# Designing a minibinder against the Tobe domain protein of Flavobacteriaceae

## The problem this site poses

The target is a Tobe domain protein from Flavobacteriaceae, and the chain used here may be only one domain of it. The binder is a 90-residue helical minibinder.

Target sequence: MNRLTGRIKNLVVEGNITLVTLMLKGDLKIKTLVIDTPETAEYLEVNQEVNVLFNETEVVIALESTSGLSLENKISCRVSAIQRGKLLSNIELECPAGTLRALVGTEALADLEIESGQRVQAMIKLNEVMLSPR

Starting binder sequence: DKKESILSFIEELFTKDFKHFIKNKFFQYILSKGIEIDEDIMEKIWDEFEDKYSDKLDKLEKEAKSGVPANEILKEIKELFKQFIKELNQ

A model of the two together, with the target as the first chain:
Amino acid sequence: MNRLTGRIKNLVVEGNITLVTLMLKGDLKIKTLVIDTPETAEYLEVNQEVNVLFNETEVVIALESTSGLSLENKISCRVSAIQRGKLLSNIELECPAGTLRALVGTEALADLEIESGQRVQAMIKLNEVMLSPR
Amino acid sequence: DKKESILSFIEELFTKDFKHFIKNKFFQYILSKGIEIDEDIMEKIWDEFEDKYSDKLDKLEKEAKSGVPANEILKEIKELFKQFIKELNQ
Repeated sequence: MNRLTGRIKNLVVEGNITLVTLMLKGDLKIKTLVIDTPETAEYLEVNQEVNVLFNETEVVIALESTSGLSLENKISCRVSAIQRGKLLSNIELECPAGTLRALVGTEALADLEIESGQRVQAMIKLNEVMLSPR
Repeated sequence: DKKESILSFIEELFTKDFKHFIKNKFFQYILSKGIEIDEDIMEKIWDEFEDKYSDKLDKLEKEAKSGVPANEILKEIKELFKQFIKELNQ
């Protein structure tokens, strides 16, 4: 489980769901959906600090030059380490907000020619990001 | 308009992968209550939730795909989450 710290920048409420925009260190923006509103969850308040959580299996790695993908969250990172397994590889990434990890197919990683020290994009769907109060 | 609305976006997700979306929101709900649980235990708790509410979840999925508004579906889902968490605390 990846865990970063973010501060709530914006809340858009529609019915029982809120689109949360978070500002992380280094002017990084992350967006997520929560099935709560400011009326039903006290932590949903602008400037509130929260944990930003997402699973390593939900992180998509793309080449830095990649465009035209509809994934809502894109984080520019540098690959700091790769642990290659037969089927799956663990990738450690560095960004201004901290360290994050991705679990990706080893063959896909090789096809993209991704190596340690390279800059990449870590992408996460809107609905794969979770928040917890601090 | 961007996507017409957040709820329209959710309705598309319901059509494509209802159970996966609900599972993610189940974990989100648990975490939002300050309940820190090991990832393996969260998977077991999800399996218990899904098993217990299987018929209701299947009904809600069918309703979502037949055009019941997403806000009504999400309201019922949240009530199932609340009920389940109460039962875990006993």

The site mixes two kinds of chemistry. The target's strands offer a greasy surface built from I17, L19, L33, V34, M130 and L131. Around and between them sit acidic side chains (E14, D36, E56, E128) and stretches of backbone that can hydrogen-bond, notably at N16, L33, N127 and L131. A binder must cover the first without stranding the second.

The starting binder used helix 1 (I6, F9, I10) on the greasy strands, helix 2 (H20, N24, K25, Q28) along the L33 and N127–L131 stretches, and helix 4 (N71, L74, K78) over N16, I17 and D36. Structures and outcomes alike were computed, by comparing predicted interfaces; nothing here was measured.

## Helix 2 along the strand backbone

Quick pass on K25Y + Q28M: the pair was predicted to hurt binding, so the starting design remained the current lead. In that lead, the binder's K25 side chain hydrogen-bonded to the backbone of target L33, and Q28 did the same at L131. Y25 still touched I35, and M28 still covered V34 and M130, but both hydrogen bonds were gone. Losing those polar contacts plausibly cost more than the retained greasy contact could repay.

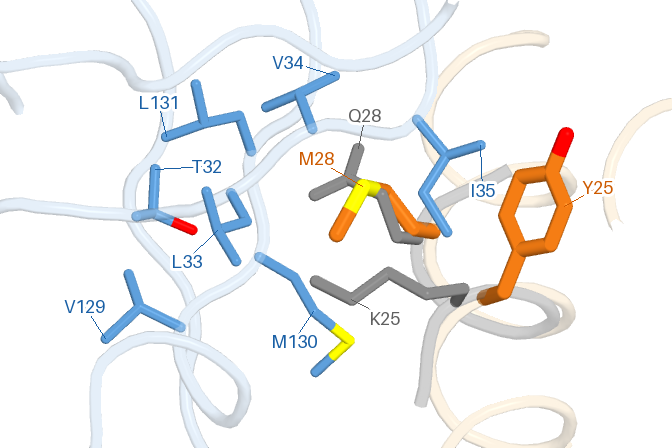
Close-up of K25Y and Q28M, with the old side chains in gray, the new ones in orange and the target's L33, I35, M130 and L131 among the residues in blue. In every panel, a dashed line is a polar contact in that particular model; the discussion ignores those that don't recur across predictions.

Next, K3R + H20N + N24Q + K78G was examined. Predicted binding was greatly diminished, and the lead stood. The binder's H20 and N24 had both hydrogen-bonded to target E128, while K78 had paired with D36. N20 and G78 made no lasting contact and Q24 only grazed N127 and M130; R3 gained a touch on V12. The loss of so many polar contacts at once probably explains the size of the drop, though no single change can be blamed.

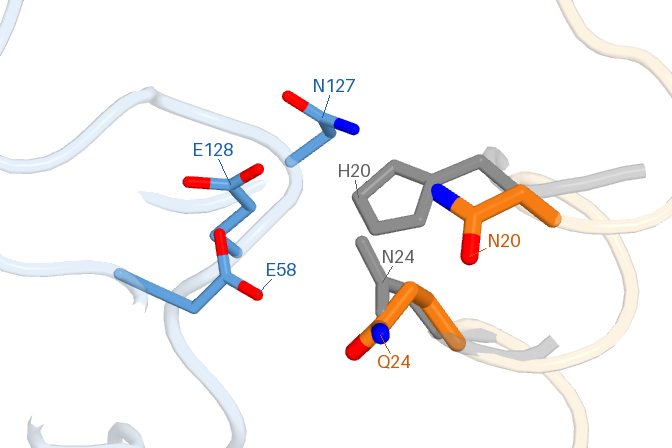
Close-up of H20N and N24Q beside the target's N127 and E128.

## Greasy strands under helices 1 and 4

The K3R + L74F mutant was predicted to bind less well than the current lead, which was kept. R3, like K3, found no steady partner. On helix 4, F74 kept the contact with target I17 and added I35, so the contacts alone don't explain the decline. The larger ring may simply have been too bulky there, but the two changes were not separated.

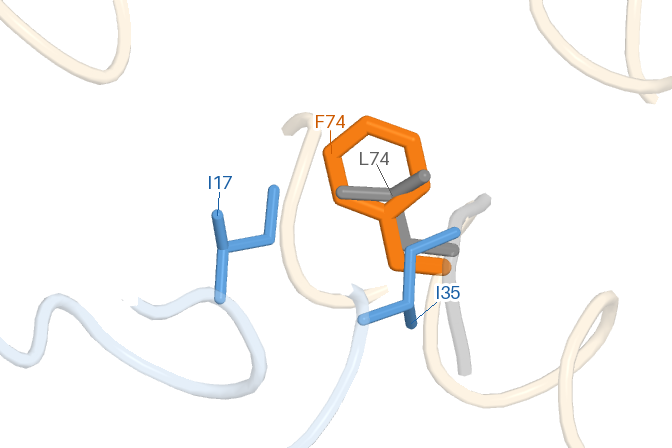
Close-up of L74F over the target's I17 and I35.

With L7K + F9R + I10S + S32D introduced, the verdict was severe predicted impairment, and the lead was unchanged. Before the changes, the binder's L7 lay on E14, F9 on L33 and L126, I10 on I17 and L33, and S32 on Y43. The mutant's predicted placement was too uncertain for its new contacts to be read. Putting charged or polar groups where F9 and I10 had met greasy residues is a likely contributor.

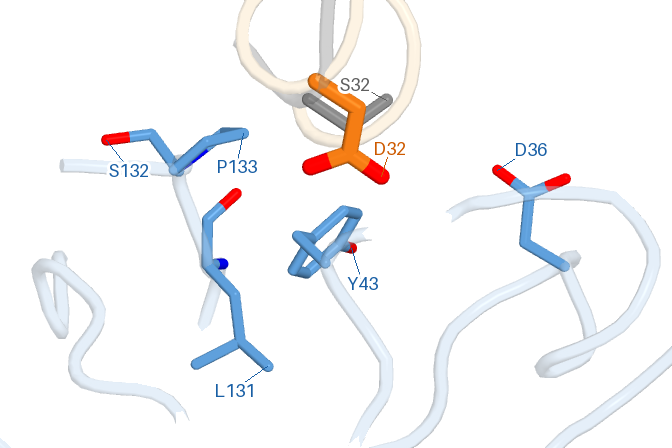
Close-up of S32D, laid onto the earlier design's pose, near the target's D36, Y43 and L131.

The model had the target associating with the S32G + E39D + L74A + K78L mutant about as readily as with the current lead, so nothing was carried forward. G32 only brushed Y43, L131 and P133; D39 lost its hold near M1; A74 still reached I17. L78 gave up the salt bridge to target D36 but lay against N16, I35 and D36, while the binder's K33 formed a new salt bridge to D36. These gains and losses may have offset one another.

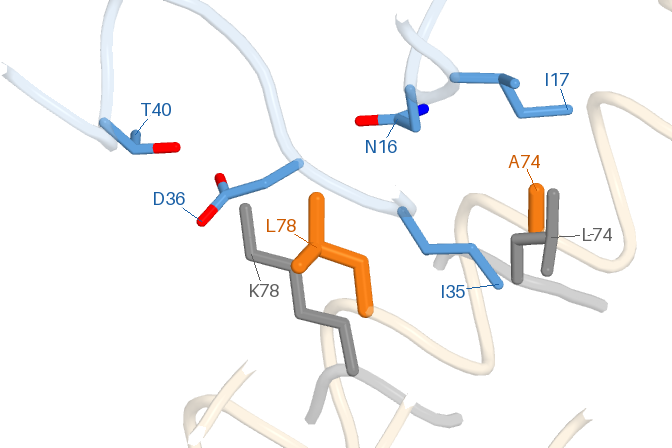
Close-up of L74A and K78L near the target's I17, I35, D36 and T40.

F9Y + N24M + K25Q + K78G was likely detrimental to binding, relative to the current lead, which therefore stayed. Y9 kept L33 and L126 and added E72. M24 rested on E128 without the old hydrogen bonds, and Q25 moved its bond from the backbone of L33 to that of I35. G78 touched nothing, having no side chain to replace the lysine's contacts with I35, D36 and T40. That loss is a reasonable suspect, but the group leaves it unproven.

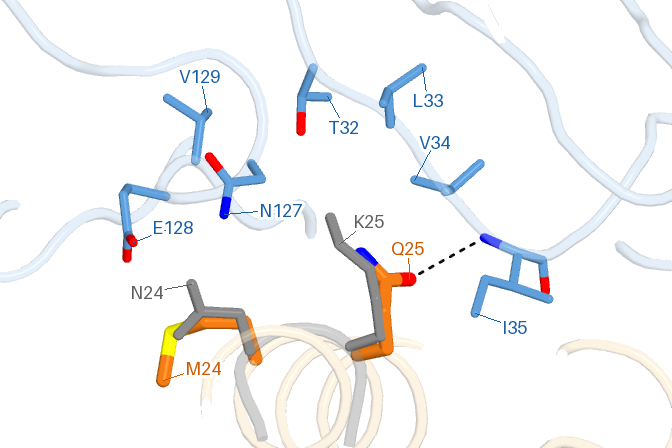
Close-up of N24M and K25Q beside the target's L33, I35, N127 and E128.

## The G15–N16 loop

Quick pass on N71D + K75Y: this mutant was predicted to help binding, and both changes passed into the current lead. D71 kept its predecessor's contact with target G15 and its side-chain hydrogen bonds to N16, and its own backbone now bonded to N16 as well. K75 had only skimmed N16, whereas Y75 settled against it. The broad aromatic ring probably suits that spot better than a flexible lysine, although the two changes were never tested apart.

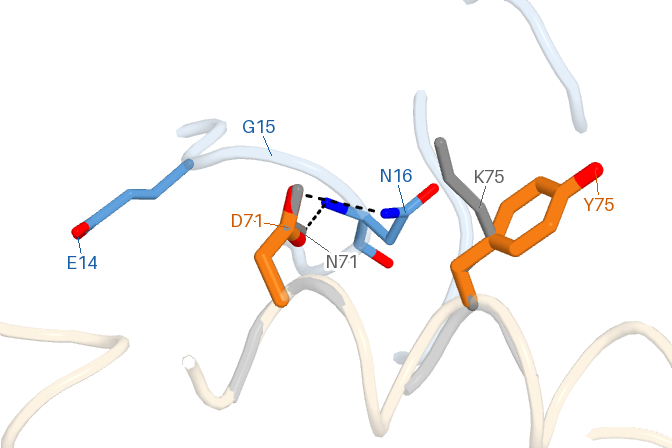
Close-up of N71D and K75Y at the target's G15 and N16.

Here L13F + Y75F was examined on the new lead. Predicted binding was unaffected, and the lead kept L13 and Y75. F13 touched target N127 more lightly than leucine had. F75 held the same contact with N16 that Y75 had made, which suggests that the ring matters there more than the hydroxyl.

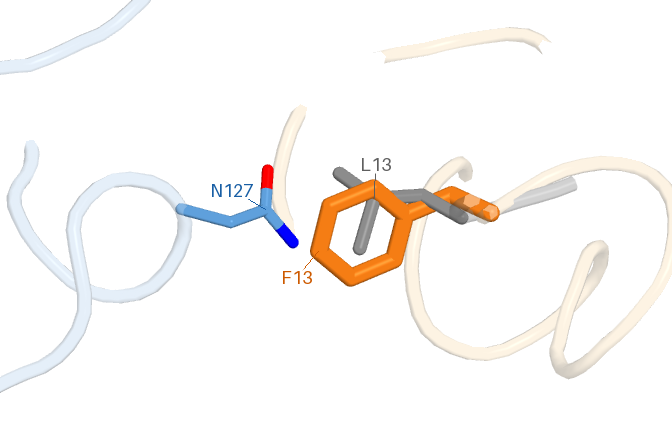
Close-up of L13F near the target's N127.

## Helix 2 near E128 and M130

The N24M mutant was predicted to outperform the current lead, and M24 was carried forward. N24 had hydrogen-bonded to target E128. M24 gave up that bond to lie against both E128 and M130, even as Q28's bond to the backbone of L131 and L13's contact with N127 disappeared. As a lone change it earns the credit: a greasy side chain beside M130 appears to be worth more here than the polar contact it replaced.

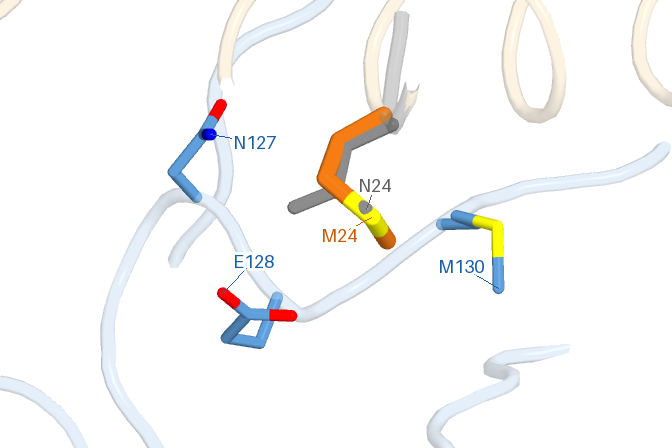
Close-up of N24M beside the target's N127, E128 and M130.

With K2N + E4S + I10V + S32G introduced, the verdict was predicted improvement, and all four joined the current lead. The contacts give little reason for it. N2 touched nothing, S4 just grazed E14, V10 met I17 and L33 more lightly than isoleucine had, and G32 only skimmed Y43, L131 and P133. Elsewhere, the binder's K25 regained I35, and K33 hydrogen-bonded to the backbone of T40. Which change mattered is unknown.

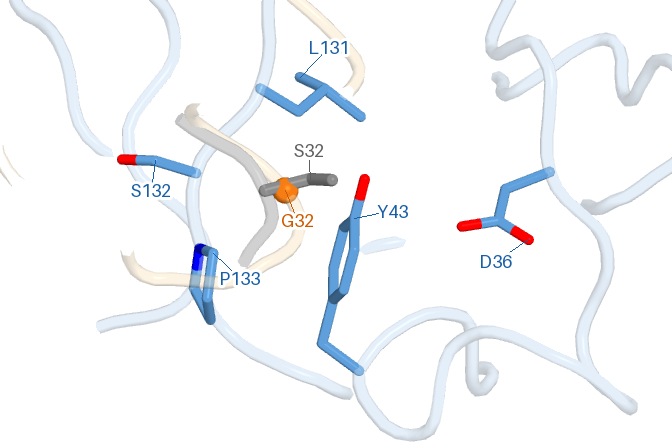
Close-up of S32G near the target's Y43, L131 and P133.

## Around I17, I35 and the M1 end

The target was modelled as associating less readily with the E39D + L74A mutant than with the current lead, which was retained. In this lead, E39 hydrogen-bonded to the backbone of target M1, and L74 covered both I17 and I35. D39 scarcely reached M1, and A74 kept only I17. The smaller alanine leaves less greasy surface on the target, a plausible cause that this pair cannot settle.

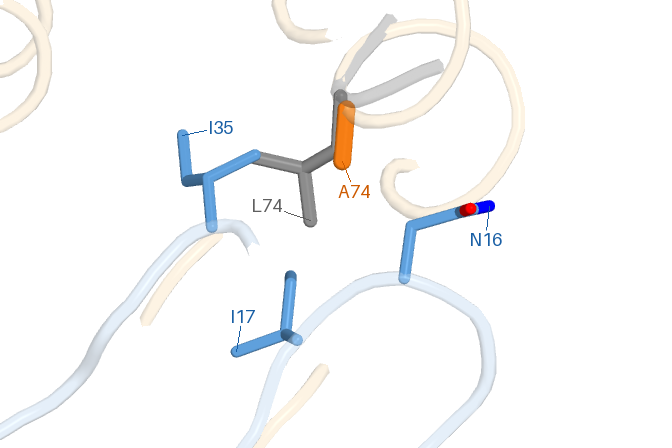
Close-up of L74A over the target's I17 and I35.

I6F was likely detrimental to binding, relative to the current lead, so I6 stayed. Isoleucine had nestled against target V12, E14 and L19, with its backbone bonded to E14. F6 reached I17 and L33 as well, but lost V12 and the backbone bond. More greasy contact was no gain; the bulkier ring probably disturbed a position that isoleucine filled well.

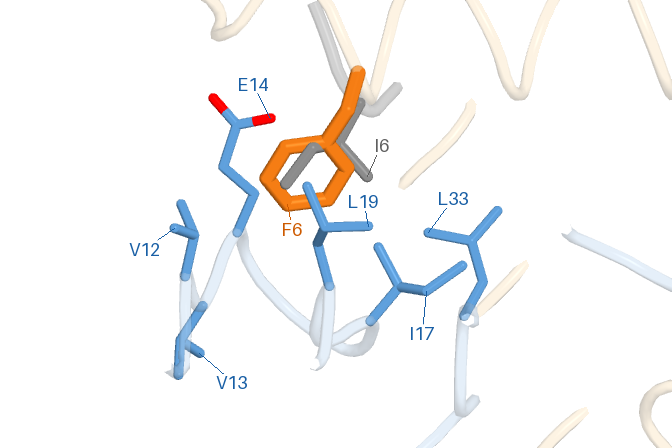
Close-up of I6F among the target's V12, E14, I17, L19 and L33.

Quick pass on S4N + S5Q + E39I + K78W: the group was predicted to hurt binding, and the lead did not change. N4 and Q5 lost even the light touches on E14 that the serines had made. I39 still covered M1 but without its hydrogen bond. W78 spread over N16, I35 and T40 and hydrogen-bonded to D36, yet it could not supply lysine's positive charge opposite that aspartate. This may have contributed, among four changes.

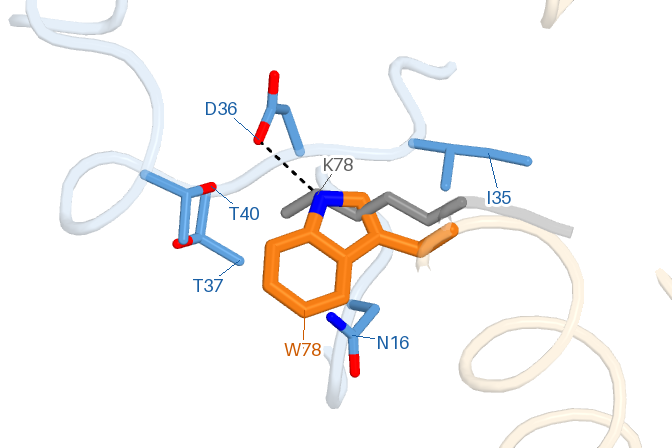
Close-up of K78W near the target's N16, I35, D36 and T40.

## Helix 1 beside E72

Here F9Y was examined alone. Predicted binding was unaffected, and the lead kept F9. Y9 preserved the contacts with target L33 and L126, and its side chain also touched and hydrogen-bonded to E72. That extra polar contact evidently brought no net predicted benefit, perhaps because the phenylalanine was already well suited to its greasy neighbors.

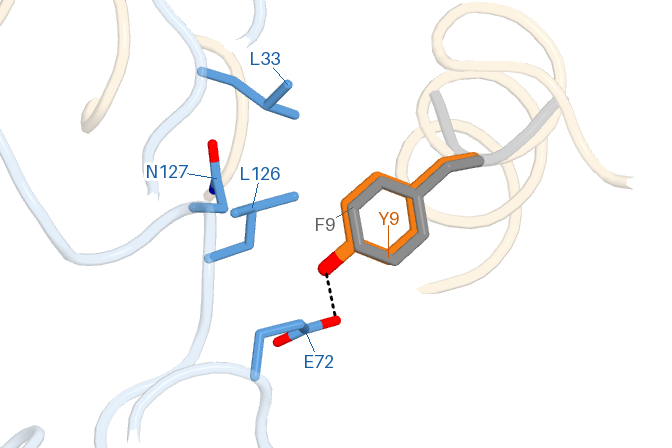
Close-up of F9Y near the target's L33, E72 and L126.

The F9Y + L74A mutant was predicted to underperform the current lead, which again stood. Y9 behaved just as it had alone, including the bond to E72. A74 kept target I17 but lost I35, and backbone bonds from the binder's I6 and L7 to E14 vanished too. Since F9Y by itself was neutral, suspicion falls on L74A, most simply because alanine is too small to cover both isoleucines.

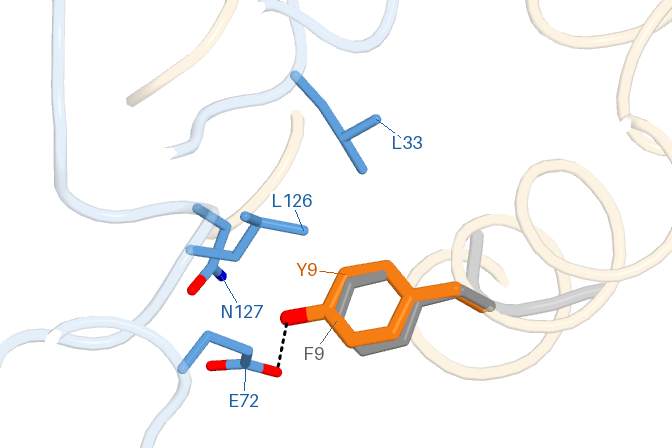
Close-up of F9Y, from the mutant that also carries L74A, near the target's L33, E72 and L126.

## The L131 strand and the M1 loop

With Q28W introduced, the verdict was severe predicted impairment, and Q28 was kept. Glutamine had touched target V34, M130 and L131 while hydrogen-bonding to Y43 and to the backbone of L131. W28 covered all three and added Y43 and L44, but made neither bond. As with methionine earlier, greasy contact did not make up for the missing polar contacts; tryptophan's bulk may have added to the harm.

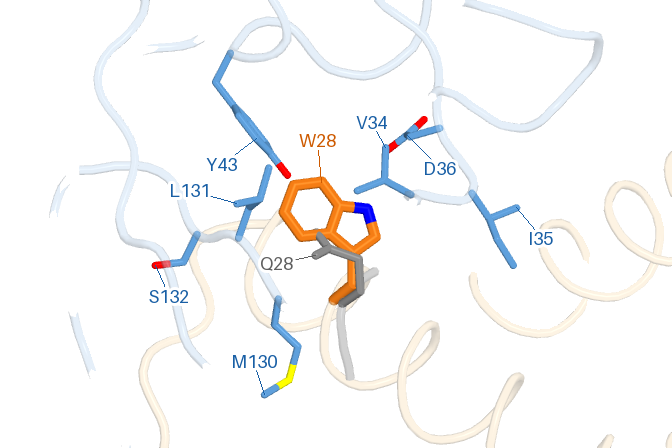
Close-up of Q28W against the target's V34, Y43, M130 and L131.

The model had the target associating with the E39D mutant about as readily as with the current lead, so E39 remained. D39 still rested on target M1 but lost the hydrogen bond to its backbone. It also no longer sat close to E56, a like charge, and that relief may have balanced the lost bond. With E39D neutral alone, the earlier decline of E39D + L74A again points toward L74A.

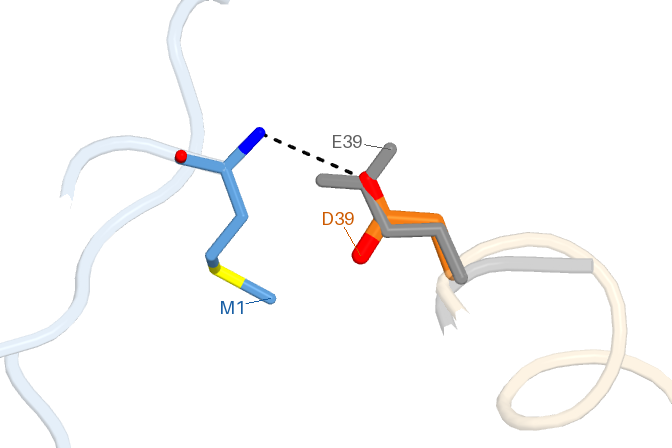
Close-up of E39D at the target's M1.

## The assembled interface

The overall best was the lead carrying K2N + E4S + I10V + N24M + S32G + N71D + K75Y, predicted to bind far better than the starting design.

Final binder sequence: DNKSSILSFVEELFTKDFKHFIKMKFFQYILGKGIEIDEDIMEKIWDEFEDKYSDKLDKLEKEAKSGVPADEILYEIKELFKQFIKELNQ

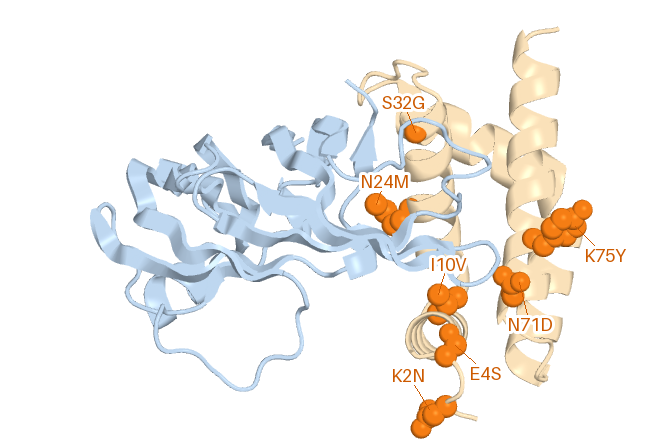
The whole final complex, with the target in pale blue, the binder in pale orange and the side chains that differ from the start as orange spheres.

## What this target wants from a binder

The predictions favor a binder that fills the greasy strands with side chains of the right size and keeps its polar contacts at the edges. On helix 1, position 6 wants isoleucine rather than phenylalanine, and position 9 accepts phenylalanine or tyrosine against L33 and L126. Charged or polar replacements there are best avoided, though they were tried only as a group.

On helix 2, methionine at 24 suits the ground between E128 and M130. Glutamine at 28 should stay, because both greasy replacements lost its bond to the L131 backbone and fared worse, methionine alongside another change and tryptophan alone. Lysine at 25 looks useful for reaching the L33 backbone, but its replacements were never isolated.

On helix 4, leucine at 74 is the safest choice over I17 and I35. Alanine was tolerated in one early group but seemed costly later, and phenylalanine fared poorly alongside K3R. Aspartate at 71 with an aromatic at 75 serves the G15–N16 loop. Lysine at 78 matches D36 in charge; glycine and tryptophan appeared only in groups that declined, while leucine appeared in a neutral one, so that preference remains tentative. At 39, glutamate and aspartate look interchangeable.